The starting design was a 121-residue nanobody, modelled against the thiol reductase thioredoxin of Ligilactobacillus salivarius with all three CDR loops touching the target.

Target sequence: MYNYFRNYQYKKRIKKCEKLKEISIHQFKDLLNNEKKEFVLLGRPNCIYCRKYLPKIISSLEKNNISAYYLNVEEIPVEEGKEMFDKIKIEWLPSLIWIRSKNKVEILNTYSSSSAISLWLKGTLQLK

Starting nanobody: QVQLVESGGGLVQAGGSLRLSCAASGFTENIHQMAWYRQAPGKEREWVAAINVATGSTRYADSVKGRFTISRDNAKNTVYLQMNSLKPEDTAVYYCNVVSWAGGLVYVQYWGQGTQVTVSA

Predicted structure:
Amino acid sequence: MYNYFRNYQYKKRIKKCEKLKEISIHQFKDLLNNEKKEFVLLGRPNCIYCRKYLPKIISSLEKNNISAYYLNVEEIPVEEGKEMFDKIKIEWLPSLIWIRSKNKVEILNTYSSSSAISLWLKGTLQLK
Amino acid sequence: QVQLVESGGGLVQAGGSLRLSCAASGFTENIHQMAWYRQAPGKEREWVAAINVATGSTRYADSVKGRFTISRDNAKNTVYLQMNSLKPEDTAVYYCNVVSWAGGLVYVQYWGQGTQVTVSA
């Protein structure tokens, strides 16, 4: 069930990616409240789909020279996380989101092809 | 099958100490948070303490801060509540609460059957 090696590899890949910057829950709340138009990747090391799709997501960010923040939801207290994710209507991981305005986000389907992810990233940036 | 087994309750004089244990077994998904709640006669169930499994971070209700300590044994999925400087107001049934992941950001909660703590004056 718990996989220390796979969790280590996932965390290492996050840390090595120059296009990703890990943030805390408090920093994420600041982004939402101050209407910072940024990309945020939500994930957790023990999520099979997060581990499966992370390489594709990183590759898409790198190829398009687009930066995003990373939020590890395993580090968030239950009550705080549930309230926040219900408000912005996120239930699935991994989720790549764009903060459009205060407490409003657009969500990318991370199961999409690399080309679809790239189109979404570029198109969303033009609305910045 | 998921099981939560509480132990360590009993009768103690004011100023005394007790250590509650909750052994969690049968989980196939990752546990996210472990916590203790309590319910005194005639009152609603209230949160006492919680520990985040990923970080080890602890949180306490104001009424127990400085007197109670929550901890866990990573190897056994067992959570503890060390209760020091007990007061009659701490008399309650204490419940173990476990929150696990069910997929994505979805949580599932599990509750123990409770263990009685009685603090005499």

Residues are numbered sequentially along each chain, not by an antibody scheme. The binder's CDR1 and CDR2 lay along the target's E74 to E79, where binder H32 and N52 hydrogen-bonded to the backbone and R59 formed a salt bridge. In CDR3, W101 rested against target R44, Y107 met target V78, and L105 filled a largely hydrophobic patch formed by target V73, F85, I90, E91 and L93. All structures and outcomes here were computed, not measured.

The call for the first mutant, V106L/Y107W, was that predicted binding went sharply up. V106 had only grazed target E91, but leucine took over the patch that L105 had held, along with its backbone hydrogen bond to E91. Tryptophan extended the old contact with target V78 to I76, G81, K82 and F85. Larger nonpolar side chains probably buried this surface better, though the credit could not be divided. This mutant became the running best.

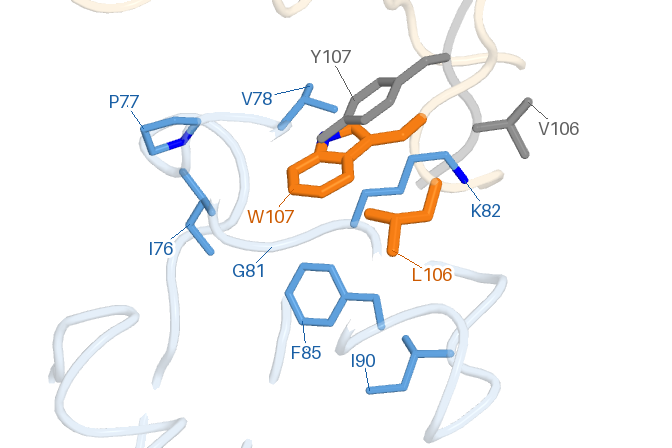
V106L/Y107W beside target I76, V78, K82, F85 and I90, with old side chains in gray, new ones in orange and target residues in blue. Throughout, dashed lines are the polar contacts of just the one model drawn; the description keeps to bonds found in a majority of the models.

Adding W101A/A102P was expected to make binding tighter. Alanine gave up the tryptophan's contacts with target V73, E74 and L93 and only brushed R44, while position 102 made no lasting contact before or after. The binder's L106 gained a backbone hydrogen bond to target R44. The contacts did not readily explain the gain, although proline may have stiffened the loop. Both edits joined the running best.

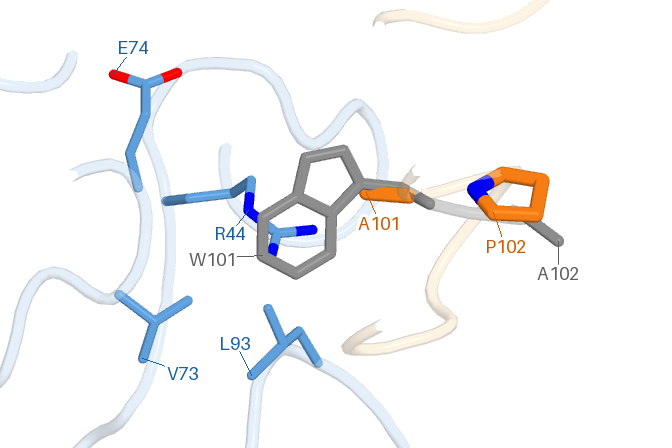
W101A/A102P near target R44, V73, E74 and L93.

A101P/W107L appeared, in the prediction, to impair binding severely. The mutant could not be placed reliably on the target, so its contacts were unknown. Leucine may have been too small to span target I76 to F85 as tryptophan had, or a second consecutive proline may have distorted CDR3.

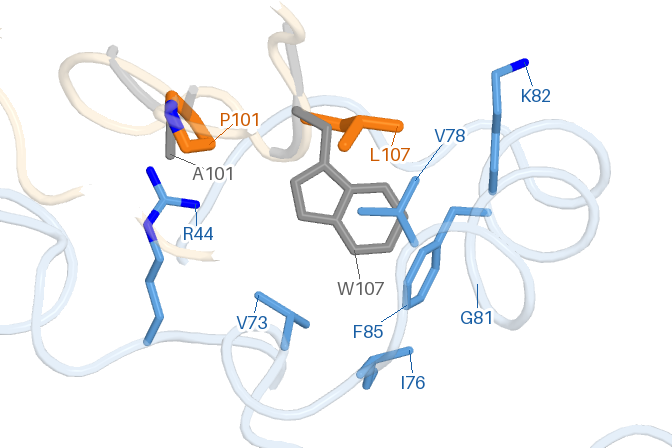
A101P/W107L with target R44, I76, V78, K82 and F85.

Applied to the running best, N52E/Q109D was predicted to be strongly detrimental. D109 turned a simple contact with target K82 into a salt bridge, but E52 lost the asparagine's hydrogen bond to the backbone of target E74. The binder's H32 also lost its bonds to target E74 and I76. A negative charge beside the acidic E74 and E75 plausibly cost more than the salt bridge returned.

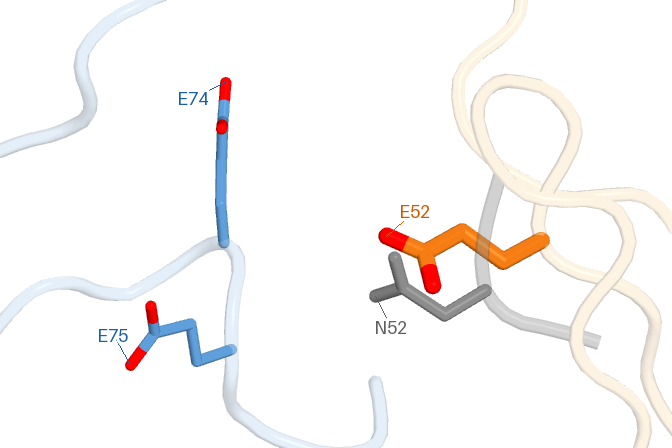
N52E beside target E74 and E75.

For N30S/L106F, computed binding was far down. Serine hydrogen-bonded to the backbone of target N46, which asparagine had scarcely reached. Phenylalanine kept the backbone bond to target E91 but lost the one to R44 and all of the leucine's packing, suggesting that the rigid ring fitted the patch poorly.

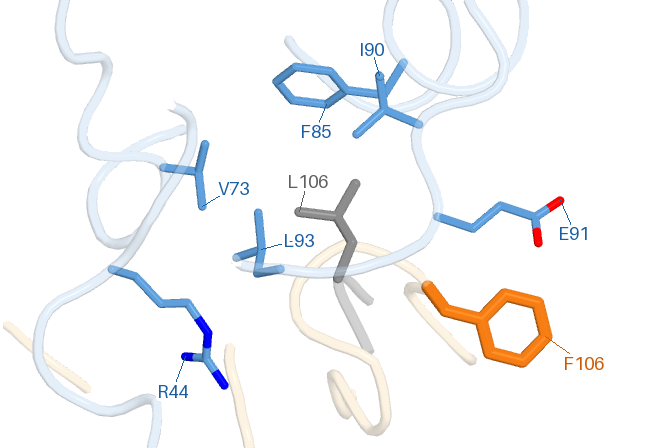
L106F with target R44, V73, F85, I90, E91 and L93.

Adding R59N/W107E was expected to make binding much weaker, and no dependable binding mode emerged. The edits removed the arginine that paired with target E79 and E80 and replaced the ring covering target V78 and F85 with a charge. Burying a carboxylate on such a surface is usually costly.

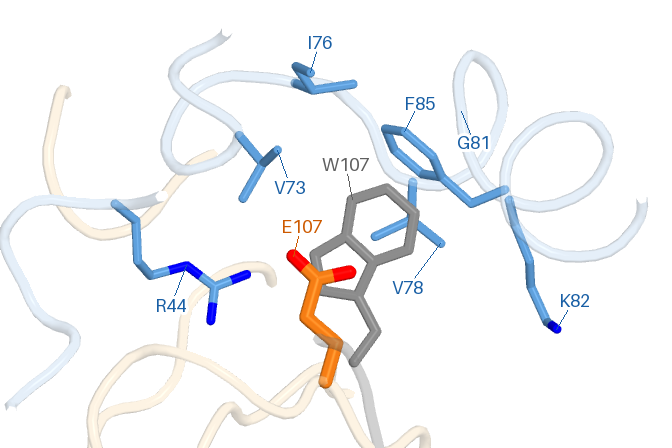
W107E, laid onto the earlier design's pose, with target I76, V78, K82 and F85.

T55K/W107V appeared to impair modelled binding greatly, again leaving the placement uncertain. Lysine might have been expected to suit target E75, which T55 had touched, but valine offered only a fraction of the tryptophan's surface, the likelier source of the loss.

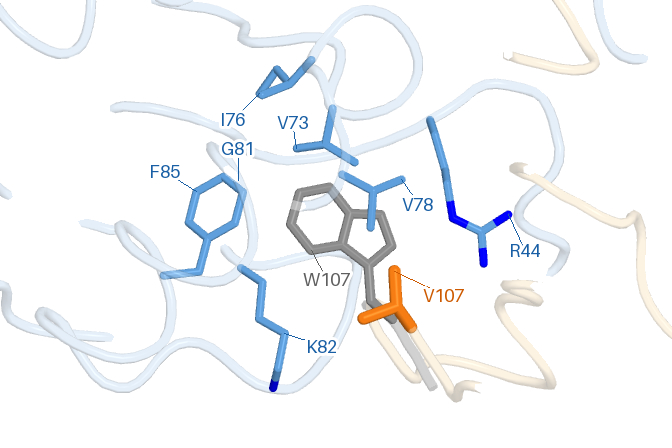
W107V with target I76, V78, G81, K82 and F85.

G104A/L106P was predicted to be highly detrimental and gave no trustworthy complex. G104 and L106 had hydrogen-bonded backbone to backbone with target L93 and E91, respectively. Proline lacks an amide hydrogen and restricts the backbone, so it may have broken this pairing as well as removing the leucine's packing.

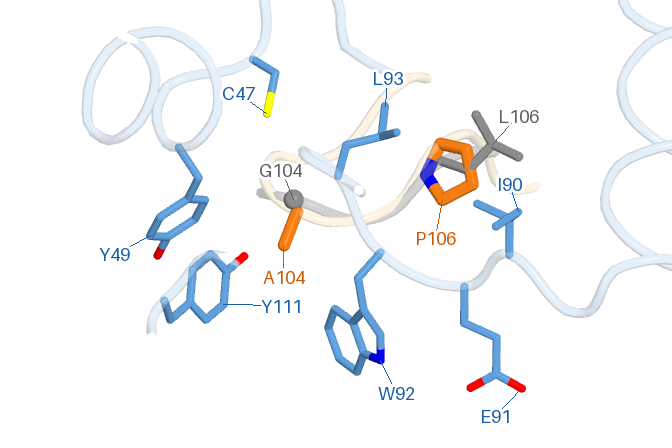
G104A/L106P near target Y49, I90, E91, W92 and L93.

The call for V99I/W107M was a steep drop in predicted binding, with no convincing orientation on the target. Both original side chains had touched target V78. Isoleucine may have crowded that spot, and flexible methionine was probably a poor substitute for a broad, flat ring. Every replacement of W107 so far had unsettled the complex, though each came with another edit.

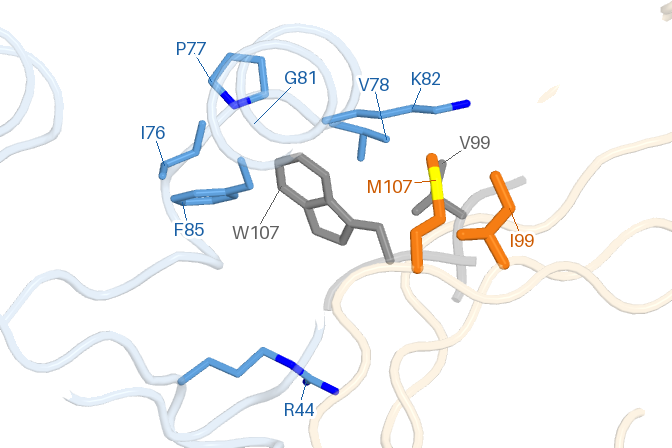
V99I/W107M around target I76, V78, K82 and F85.

Adding G104A/L106R was expected to weaken binding greatly. Alanine touched target E91 and W92, but the glycine's backbone bond to L93 was gone. Arginine found no stable partner, as might be expected of a charge at a hydrophobic site. The binder's L105 left target W92 for V73, F85 and I90, apparently without making up the loss.

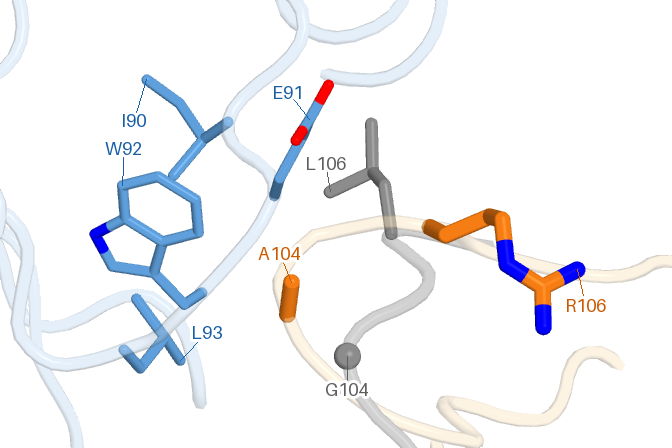
G104A/L106R, with the old binder laid onto the new pose, near target I90, E91, W92 and L93.

R59W/G104P appeared to have no real effect on predicted binding. Tryptophan kept the contact with target P77 but lost the salt bridges to E79 and E80. Proline preserved the backbone bond to target L93 and added contacts with Y49 and W92, while binder L106 lost touch with target R44 and I90. Gains and losses may have cancelled, and the running best stayed unchanged.

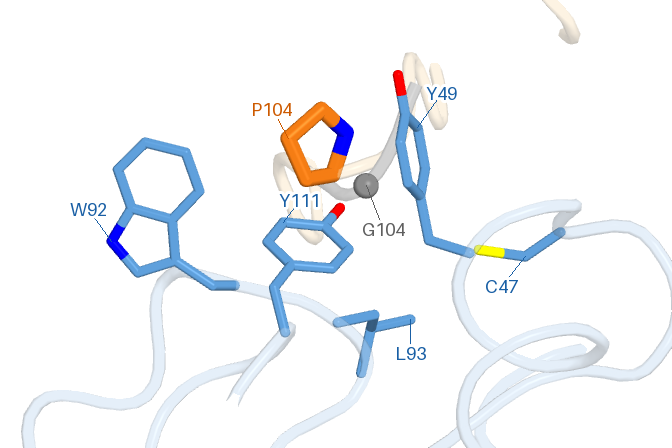
G104P beside target C47, Y49, W92 and L93.

Applied to the running best, A54G/G104Y was predicted to be very detrimental. Glycine lost the alanine's contact with target E74, and binder N52 lost its hydrogen bond there. Tyrosine reached target Y49 and kept the bond to L93, but binder L106 lost packing against target E91 and L93. A loosened CDR2 or a displaced CDR3 could have been responsible.

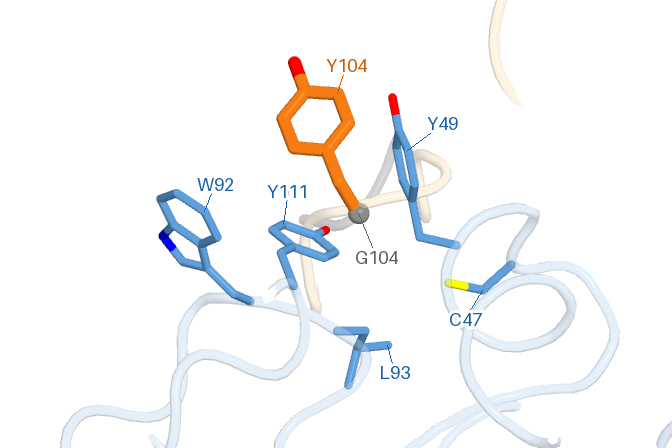
G104Y beside target C47, Y49, W92 and L93.

For A101Y/L106N, computed binding was flat. Tyrosine lay against target R44 and hydrogen-bonded to it, where alanine had hardly made contact. Asparagine retained only a contact with target E91, and binder L105 moved onto target V73 and F85. A similar shift had not rescued G104A/L106R, so the new bonds to R44, including one from binder H32, may have helped compensate. Neither edit was kept.

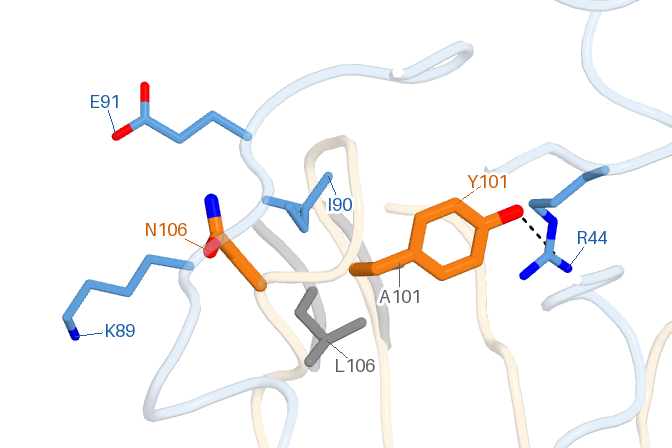
A101Y/L106N, with the old binder laid onto the new pose, near target R44, I90 and E91.

Adding G103S/L105I was expected to make binding tighter. G103 had only skimmed target C47 and Y49, whereas serine hydrogen-bonded to the backbone of I48 and leaned on Y49. Isoleucine kept the leucine's contact with target W92 and gained a backbone bond to R44. Together they probably secured the loop's tip with little added bulk, and this mutant became the running best.

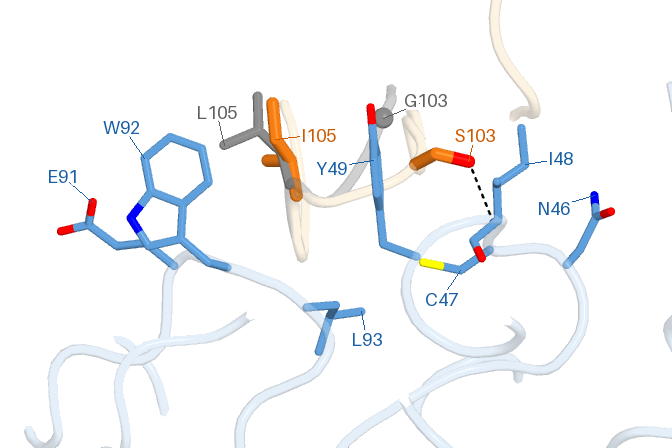
G103S/L105I with target C47, I48, Y49 and W92.

H32F/G104I appeared to impair predicted binding heavily. Isoleucine added contacts with target Y49 and W92 and kept the bond to L93. Phenylalanine touched target E74 and V78 but could not make the histidine's hydrogen bonds to the E74 and I76 backbone, and binder N30, A54 and T55 lost contacts too. Losing that polar anchor may have loosened CDR1 and CDR2.

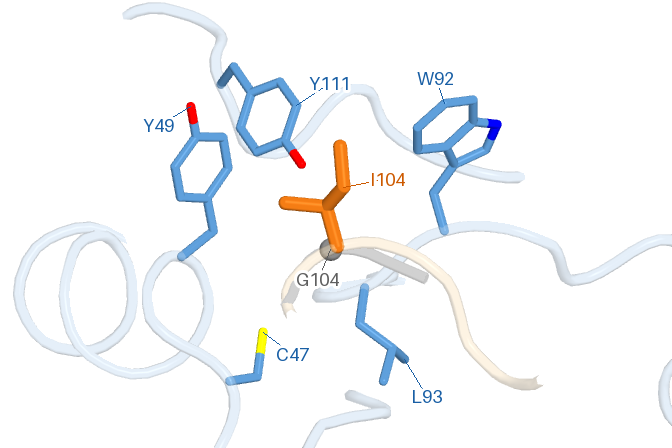
G104I beside target C47, Y49, W92 and L93.

The best design overall carried W101A/A102P/G103S/L105I/V106L/Y107W, all in CDR3. It was predicted to bind far better than the start, with a confidently modelled interface.

Final nanobody: QVQLVESGGGLVQAGGSLRLSCAASGFTENIHQMAWYRQAPGKEREWVAAINVATGSTRYADSVKGRFTISRDNAKNTVYLQMNSLKPEDTAVYYCNVVSAPSGILWVQYWGQGTQVTVSA

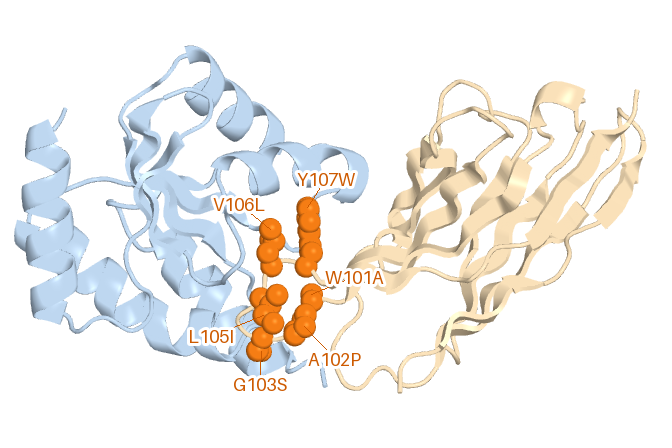
The whole final complex, with the target in pale blue, the binder in pale orange and the side chains that differ from the start as orange spheres.

For this target, the predictions favored a hydrophobic core in CDR3: tryptophan at binder position 107 across target I76, V78, K82 and F85, and leucine at 106 against target V73, F85 and I90. Around it they favored backbone hydrogen bonds to target R44, E91 and L93, from a loop with alanine and proline at 101 and 102, a small polar serine at 103, glycine at 104 and isoleucine at 105. Outside CDR3, they favored keeping binder H32 and N52 bonded to the target backbone around E74, while the salt bridges of R59 seemed more negotiable.

The changes to avoid were smaller or charged side chains at 107, phenylalanine, proline or arginine at 106, an acid at 52 and a nonpolar ring at 32. At 104, only proline appeared in a mutant that held its ground. Because every edit was tested in a pair, these preferences remained inferences about each single position.